# Antibody Fv design against a Clostridia HTH cro/C1-type domain-containing protein

Target sequence (its residues carry no prefix): MKNRIAEYRKKAGMSQDQLSKKIGISRPYLSDIERGIKIPGAIIVKKICNILKTNFEALFFTEDVHYSEHILLKTAGRER

Starting Fv (heavy chain H: and light chain L:, each numbered sequentially): VH: QVQLQQSGTELKKPGASVKISCKATGYTFTNVAFEWIKQRPGHGLEWIGEILLKDGKTNYNENFKGKATFTANTSSNTVYMQLSSLTSEDSAVYYCARLEIIDDSNYWGQGTLVTVSA VL: DIVMTQSQKFMSTSVGDRVSVTCKASQNVFIFLAWYQEKPGQSPKTLIYSTSTRHSGVPDRFTGSASGTDFTLTITNVQSEDLAEYFCQQRLEPPPTFGGGTKLEIK

Folding the sequences together gives this model.
């Protein structure tokens, strides 16, 4: 399951070890989640979103239309 | 293989309390939630709430606050639900389920019939 | 609360058929949906979690899928032992609510 957790984690200045401890999971399991090998449960995903200050749609690109995301990022000033 | 064993059938009078147990056997993990679900004919399945085994944290459905209370004995992998001030509306089959928080897989107990009659 | 709607309360099929049980969420639940099977006289059994992940020991003739807020449990090569009531449940937002159930009859 493709995701941007590693991207958002690095923007927050966190190592995998730091994030996994905050979530309450093992670092290897977080690595598997970030690599898309494992599908996390809803409680784990909510913790990730809260810690990284984002939402499910931002982290878990669901084969959605990339163009809409690009437009939103422009509007939000990501291109500044 | 994880198994959940619930306590047996309860026959109670209005105004009484009942305490239902749910024991997990097999492999023991600390990062699980035990959920309680009510089933009445014609009312489907209702989630009552959950207790996290590791730290005893509870979350209740608003509709069951003041009705249901969860406790746990972590050394025996056993959780309890107490139902207070019983009425005929509390007559149901009550299930426990053990949720793996890490991936959302779960296992169901066999159910406990509670009958409340005068 | 998120309302989970199983619009078909009863369905009838035959051994060997393909049948689809549907469930609609009142708002986006992403992948956080499970399917349960309750056979007559038995407690519920988990079939599918996270929309499409089969639980241990569940035959591959049971598959889960989604399109937006519409979720589908598909049973191929239906067997007589598939006589049961099937429930969906969302797990995104507490309370994790259930659908009303679909009773599958095998002719």
């Amino acid at each position: 399951m493709k995701n941007r957790i590693a991207e958002y984690r690095k923007k927050a200045g966190m190592s995998q070890d730091q994030l996994s401890k905050k979530i309450g999971i093992s670092r290897p399991y977080l690595s598997d989640i970030e690599r898309g090998i494992k599908i996390p449960g809803a409680i784990i995903v909510k913790k990730i979103c809260n810690i990284l200050k984002t939402n499910f749609e931002a982290l878990f690109f669901t084969e959605d239309v990339h163009y809409s995301e690009h437009i939103l990022l422009k509007t939000a000033g990501r291109e500044r | 293989q994880v198994q959940l064993q619930q306590s047996g059938t309860e026959l109670k009078k209005p105004g009484a309390s009942v305490k239902i147990s749910c024991k997990a056997t097999g492999y023991t993990f600390t990062n699980v939630a035990f959920e309680w679900i009510k089933q009445r004919p014609g009312h489907g399945l209702e989630w009552i709430g959950e207790i996290l085994l590791k730290d005893g944290k509870t979350n209740y459905n608003e509709n069951f606050k003041g009705k249901a209370t969860f406790t746990a004995n972590t050394s025996s992998n056993t959780v309890y639900m107490q139902l207070s001030s019983l009425t005929s509306e509390d007559s149901a089959v009550y299930y426990c389920a053990r949720l793996e928080i890490i991936d959302d897989s779960n296992y169901w107990g066999q159910g406990t019939l509670v009958t409340v009659s005068a | 609360d998120i309302v989970m709607t199983q619009s078909q309360k009863f369905m009838s099929t035959s051994v060997g058929d393909r049948v689809s049980v549907t469930c609609k969420a009142s708002q986006n639940v992403f992948i956080f949906l499970a399917w349960y099977q309750e056979k007559p006289g038995q407690s519920p059994k988990t079939l599918i979690y996270s929309t499409s992940t089969r639980h241990s020991g569940v035959p591959d003739r049971f598959t889960g899928s989604a399109s937006g807020t519409d979720f589908t449990l598909t049973i191929t090569n239906v067997q007589s032992e598939d006589l049961a009531e099937y429930f969906c449940q969302q797990r995104l937002e507490p309370p994790p609510t259930f659908g009303g159930g679909t009773k599958l009859e095998i002719k």

All structures and binding effects here are computed predictions, not experimental measurements.

## CDR-H3 and the light-chain loops

H:I102D+L:F30H+L:R91L, applied to the starting Fv, yields a far looser predicted binder. In the parent sequence, H:I102 rests against Y29 and hydrogen-bonds through its backbone to Y29 and G41, L:F30 lies on F56 and E57, and L:R91 grazes A42. The mutant cannot be placed reliably on the target, so no single replacement can be blamed.

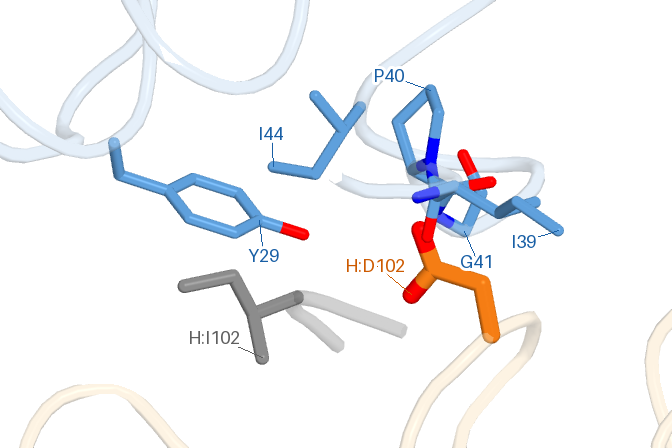
H:I102D near Y29, G41 and I44, with the old side chain gray, the new one orange and target residues blue. Only one of the repeated predictions is pictured each time, with dashes for its possible hydrogen bonds; a bond that most other predictions lack is treated as absent in the text.

Next to the parent sequence, the H:L99R+H:D104L mutant is predicted to bind much worse. H:L99 normally brushes I43, while H:D104 sits on G41 and hydrogen-bonds to the A42 backbone. No dependable pose emerges, perhaps because a leucine side chain cannot make that bond or because arginine suits the nonpolar I43 poorly.

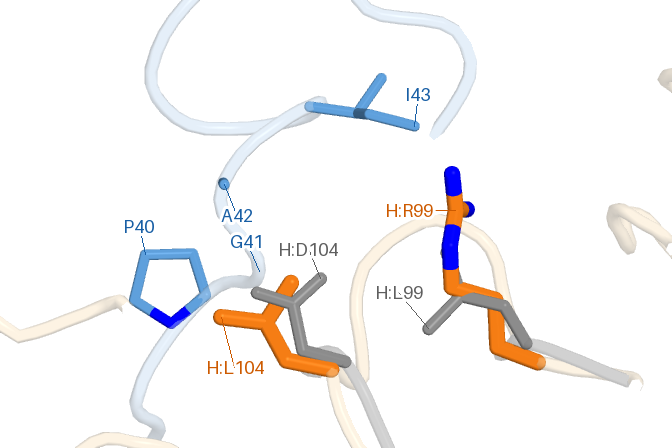
H:D104L and H:L99R near P40, G41, A42 and I43.

Due to L:F30H+L:E93D, the predicted interaction is reinforced. L:H30 keeps a flat ring against F56 and E57, and L:D93 stays lightly against K46 while also grazing T75. The pose shifts: H:E50 forms a salt bridge with R80, H:L52 settles against R80, and L:I31 reaches F56. The gain may come from this repositioning. The mutant becomes the parent sequence.

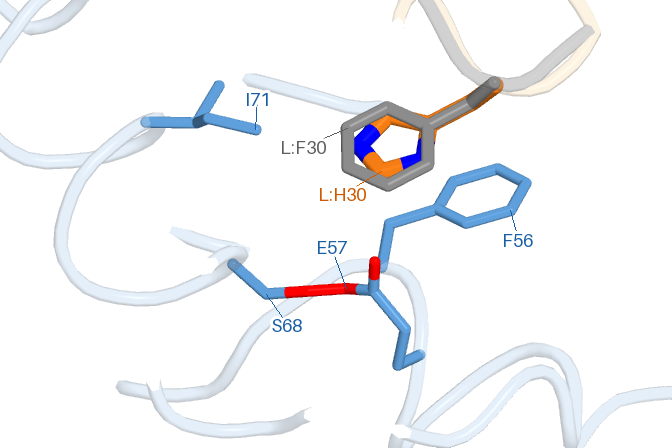
L:F30H near F56, E57, S68 and I71.

L:F32N+L:L92I+L:D93E is probably a far worse binder, according to the prediction. In the parent sequence, L:F32 covers G41, A42, V45 and F56, the L:L92 backbone bonds to K46, and L:D93 lies at the edge. The mutant has no reliable pose. A small polar asparagine seems a poor substitute for a ring on that nonpolar patch, although it is not tested alone.

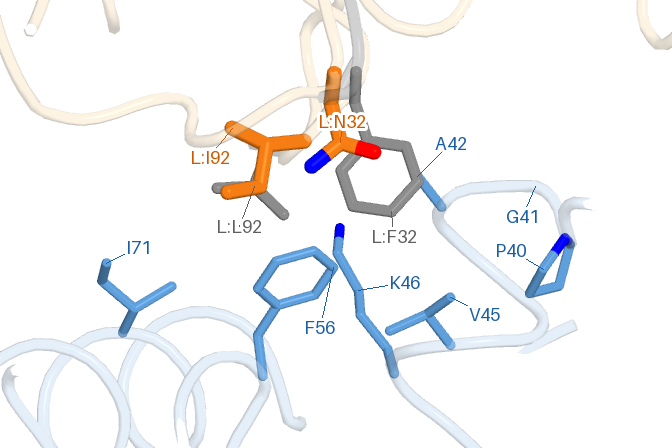
L:F32N and L:L92I near G41, A42, V45, K46 and F56.

## The edge near R78 and R80

H:E50D+L:R91Q, applied to the parent sequence, yields a much looser modelled binder. H:E50 ordinarily pairs with R80, and L:R91 only skims A42 and R78. The shorter aspartate may not reach R80, but these peripheral contacts hardly explain why the whole pose becomes uncertain.

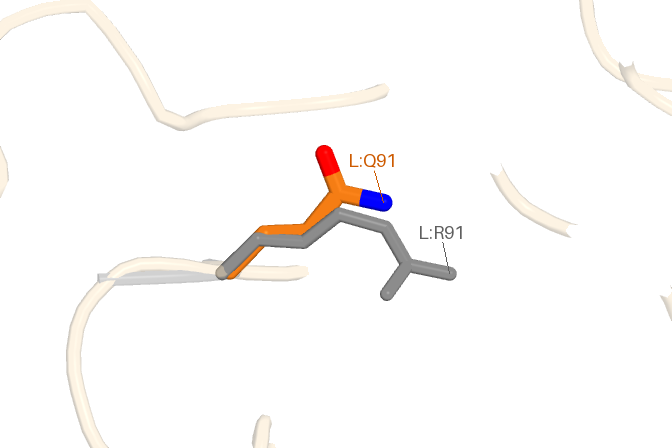
L:R91Q, with no target residue close enough to be drawn.

Next to the parent sequence, the H:D104S+L:R91K+L:P94K mutant is expected to bind worse. H:S104 keeps the hydrogen bond to A42 but no longer sits on G41. L:K91 still skims A42, while L:K94 gives up the proline's contact with R78, possibly through repulsion between like charges. The pose moves, separating H:E50 and H:L52 from R80 and H:I101 from I44.

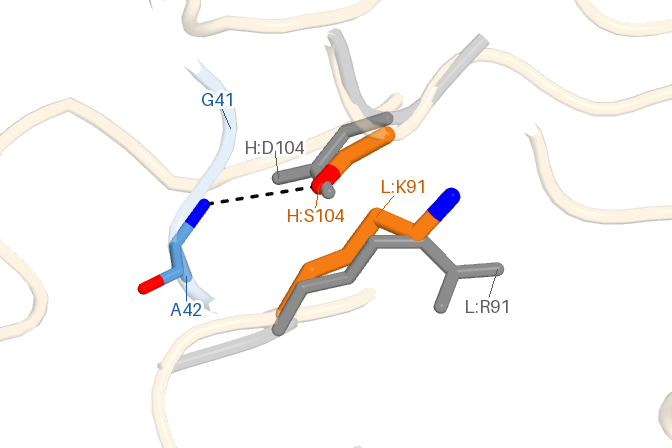
H:D104S and L:R91K near G41 and A42.

## Around I43, I44 and Y29

Due to H:I101A+L:P94N, the predicted interaction is severely undermined. H:I101 nestles against I43 and I44, whereas alanine only grazes them and G41. L:N94 also loses the hold on R78. Both replacements remove nonpolar contact, and either could account for the decline.

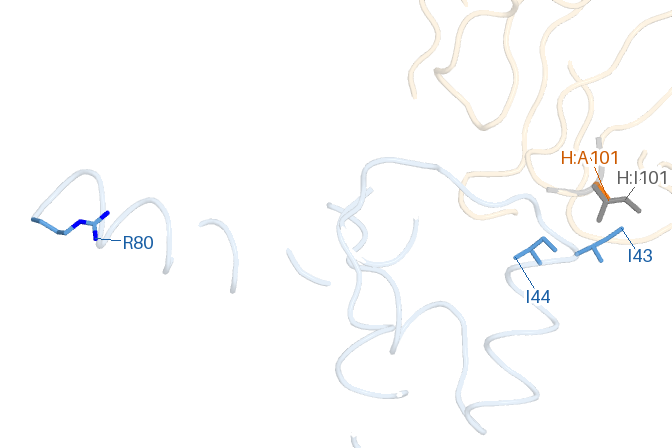
H:I101A near I43, I44 and R80.

The prediction marks H:N31D+H:I101V+H:I102D as probably a much worse binder. In the parent sequence, H:N31 brushes G24 and the two isoleucines cover I43, I44 and Y29. No trustworthy pose results. Trimming both hydrophobic side chains while adding negative charge may be too much at once.

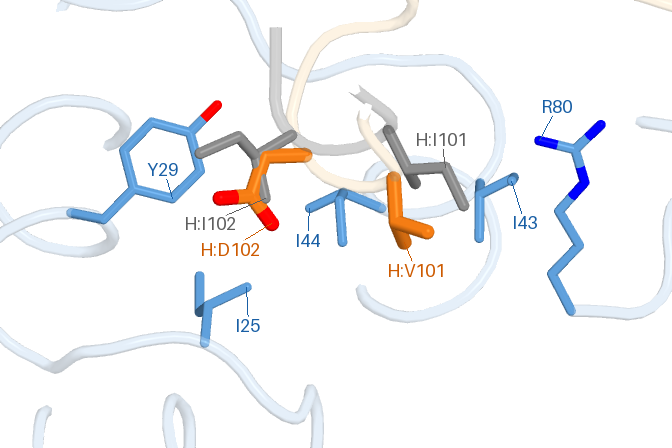
H:I102D and H:I101V near I25, Y29, I43 and I44.

H:I102D+L:H30Y, applied to the parent sequence, yields a roughly equivalent predicted binder. H:D102 retains the contact with Y29 and the backbone bonds to Y29 and G41, so these do not require isoleucine. L:Y30 stays on F56 and E57 and adds a hydrogen bond to E57. That may be offset elsewhere, as H:E50 and H:L52 leave R80 and H:I101 leaves I44. Neither replacement is carried forward.

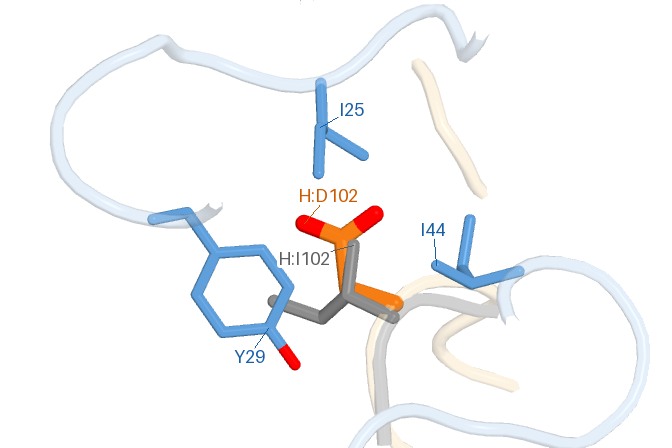
H:I102D near I25, Y29 and I44.

## The M1 and F56 patch

Next to the parent sequence, the H:I101W+L:I31F+L:S50N mutant is predicted to bind far worse. The original residues meet I43 and I44 (H:I101), M1 and F56 (L:I31) and, faintly, I39 (L:S50). All three side chains grow, and the complex cannot be modelled with confidence. Crowding by the tryptophan is one possible cause.

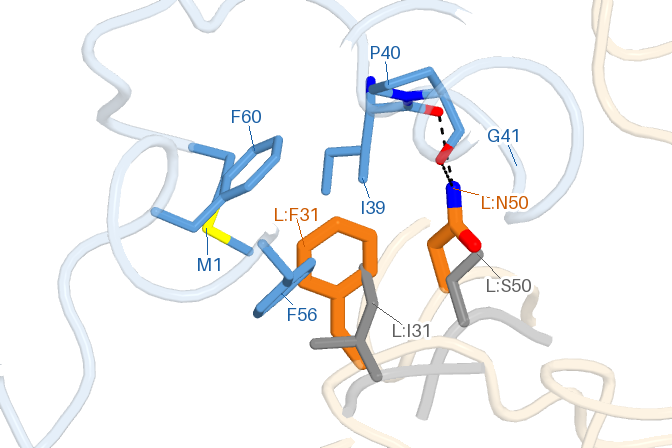
L:I31F and L:S50N near M1, I39, P40 and F56.

Due to H:I101E+L:I31Y+L:D93Y, the modelled interaction is left essentially undisturbed. L:Y31 keeps M1 and F56, extends to I39 and hydrogen-bonds to the P40 backbone. Meanwhile H:E101 only skims G41, I43 and I44, L:Y93 loses the light contacts with K46 and T75, and the salt bridge from H:E50 to R80 disappears. Gains and losses may cancel, and the parent sequence stays.

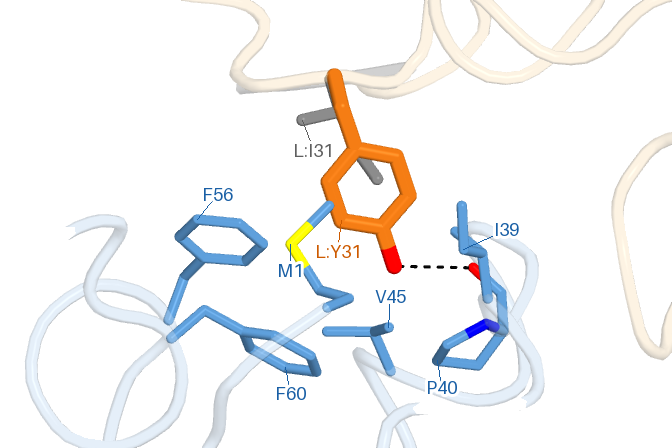
L:I31Y near M1, I39, P40 and F56.

## Backbone contacts at Y29, G41 and K46

H:D103T+L:L92V is probably a far worse binder, by prediction. H:T103 grazes Y29, I39 and G41 as the aspartate does, but misses P40. L:V92 loses the backbone bond to K46. In the shifted pose H:I102 gains I25, while H:E50 and H:L52 lose R80. Both new residues branch at the beta carbon, which may alter the shape of their loops.

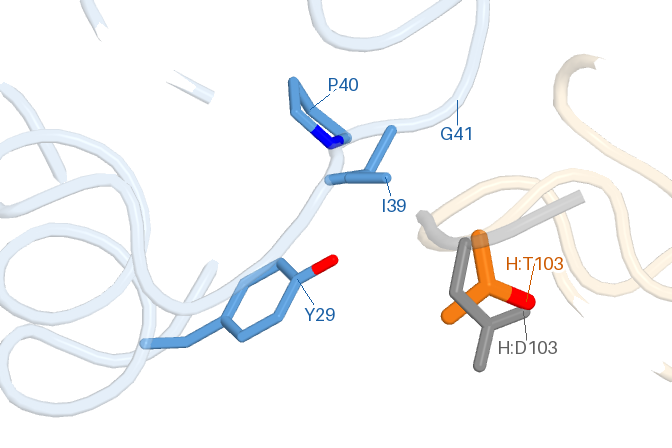
H:D103T near Y29, I39, P40 and G41.

H:A33W+H:I101Y+H:I102F, applied to the parent sequence, yields a far looser predicted binder. H:A33 has no lasting target contact, and the two isoleucines already lie against I43, I44 and Y29. The mutant finds no convincing pose, which suggests too little room for these rings together.

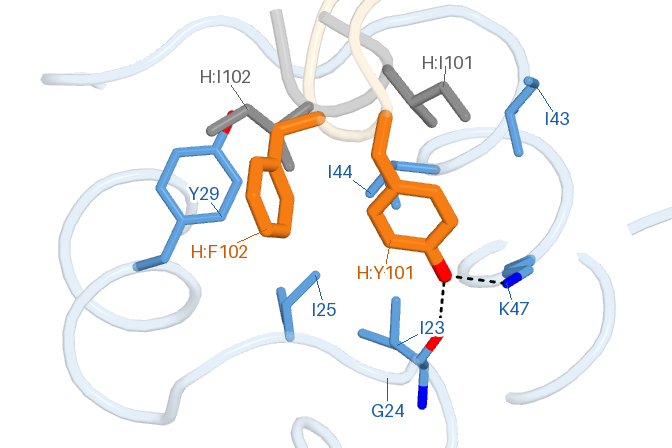
H:I102F and H:I101Y near I25, Y29, I43 and I44.

Next to the parent sequence, the H:L99F+H:I102G mutant is expected to bind much worse. H:L99 only brushes R80 in the parent pose, whereas H:I102 anchors the loop at Y29 and G41. The mutant's placement is unresolved. Glycine removes the side chain and may loosen the backbone that makes those bonds.

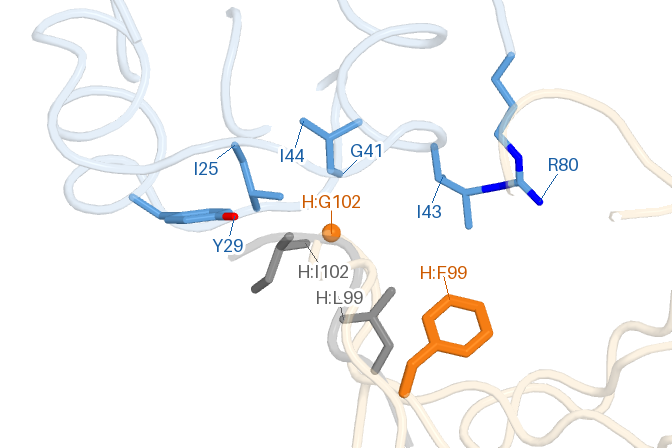
H:I102G and H:L99F near Y29, G41, I43 and R80.

Due to H:K57R+H:I102G+H:D104S, the computed interaction is badly undermined. H:K57 normally just skims E79 and R80, while H:I102 and H:D104 hold Y29, G41 and A42. No reliable pose is found. Glycine at H:102 is again a suspect, but H:D104S also occurs in an earlier mutant with weaker predicted binding.

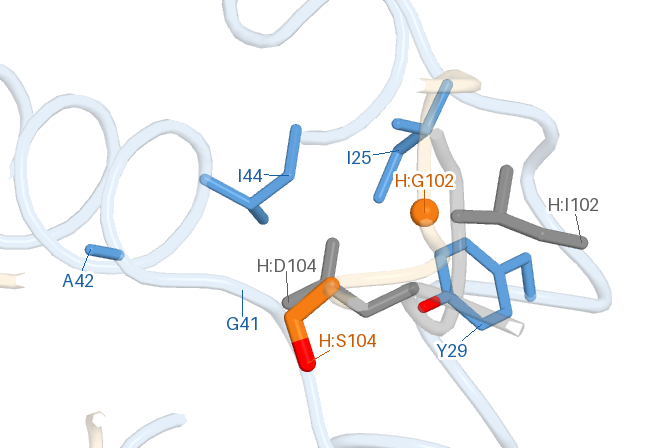
H:I102G and H:D104S near Y29, G41 and A42.

## The P40 loop and positions behind the interface

The prediction rates H:I102D+L:I31Y+L:L33V as probably a better binder. H:D102 preserves the contacts with Y29 and G41, and neither residue at L:33 steadily touches the target. L:Y31 again adds I39 and the bond to the P40 backbone, this time with H:I101 left in place. A ring tipped with a hydroxyl suits a nonpolar patch bordered by exposed backbone, so the tyrosine is the likeliest contributor, though it is not isolated. This mutant becomes the parent sequence.

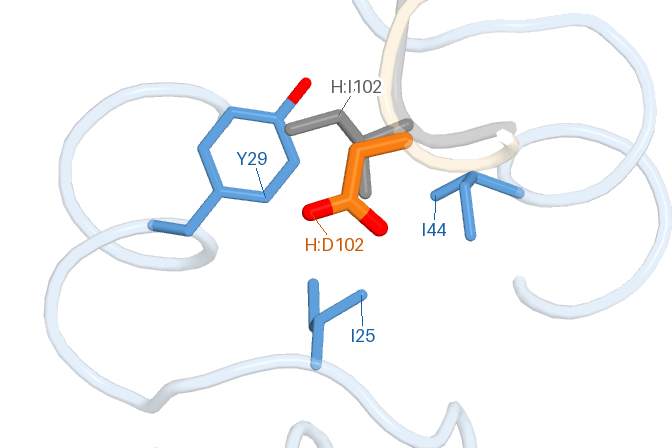
H:I102D near I25, Y29 and I44.

H:F34I+H:N106V+L:P96Y, applied to this new parent sequence, yields a tighter predicted binder. Neither heavy-chain position has a steady target contact before or after. L:P96 brushes R80, whereas L:Y96 brushes I43, and the pose shifts. These faint contacts do not explain the gain, which may arise from how the loops are supported. All three replacements are kept.

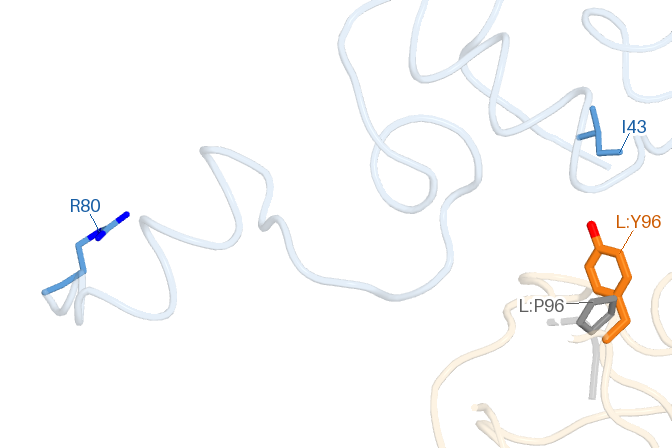
L:P96Y near I43 and R80.

## What the target wants from a binder

The last mutant is the best design overall, with a confidently modelled interface and far better predicted binding than the start. It carries H:F34I+H:I102D+H:N106V+L:F30H+L:I31Y+L:L33V+L:E93D+L:P96Y.

Final sequence: VH: QVQLQQSGTELKKPGASVKISCKATGYTFTNVAIEWIKQRPGHGLEWIGEILLKDGKTNYNENFKGKATFTANTSSNTVYMQLSSLTSEDSAVYYCARLEIDDDSVYWGQGTLVTVSA VL: DIVMTQSQKFMSTSVGDRVSVTCKASQNVHYFVAWYQEKPGQSPKTLIYSTSTRHSGVPDRFTGSASGTDFTLTITNVQSEDLAEYFCQQRLDPPYTFGGGTKLEIK

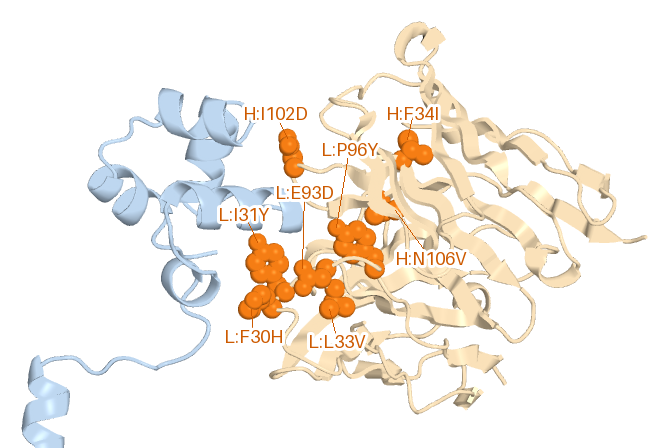
The final complex, with the target pale blue, the binder pale orange and side chains that differ from the start as orange spheres.

The predictions favor a CDR-H3 that grips the region around G41. H:101 suits a medium-sized hydrophobic side chain, isoleucine, against I43 and I44. H:102 can be isoleucine or aspartate, both of which can touch Y29 and keep the backbone bonds to Y29 and G41. Aspartate at H:104 both sits on G41 and bonds to the A42 backbone.

On the light chain, they favor a cluster of rings around F56: L:H30, L:Y31 reaching M1, I39 and the P40 backbone, and L:F32 covering G41, A42 and V45. K46 takes a backbone bond from L:L92 and, in the final design, a salt bridge from L:D93. Contacts with R80 appear less essential, since some mutants lose them with little predicted change.

The predictions disfavor mutants with glycine at H:102, smaller or aromatic residues at H:101, asparagine at L:32, or any replacement tried at H:L99, H:D104, L:R91, L:L92 or L:P94. Each of these comes with other replacements, so they are cautions rather than established individual effects.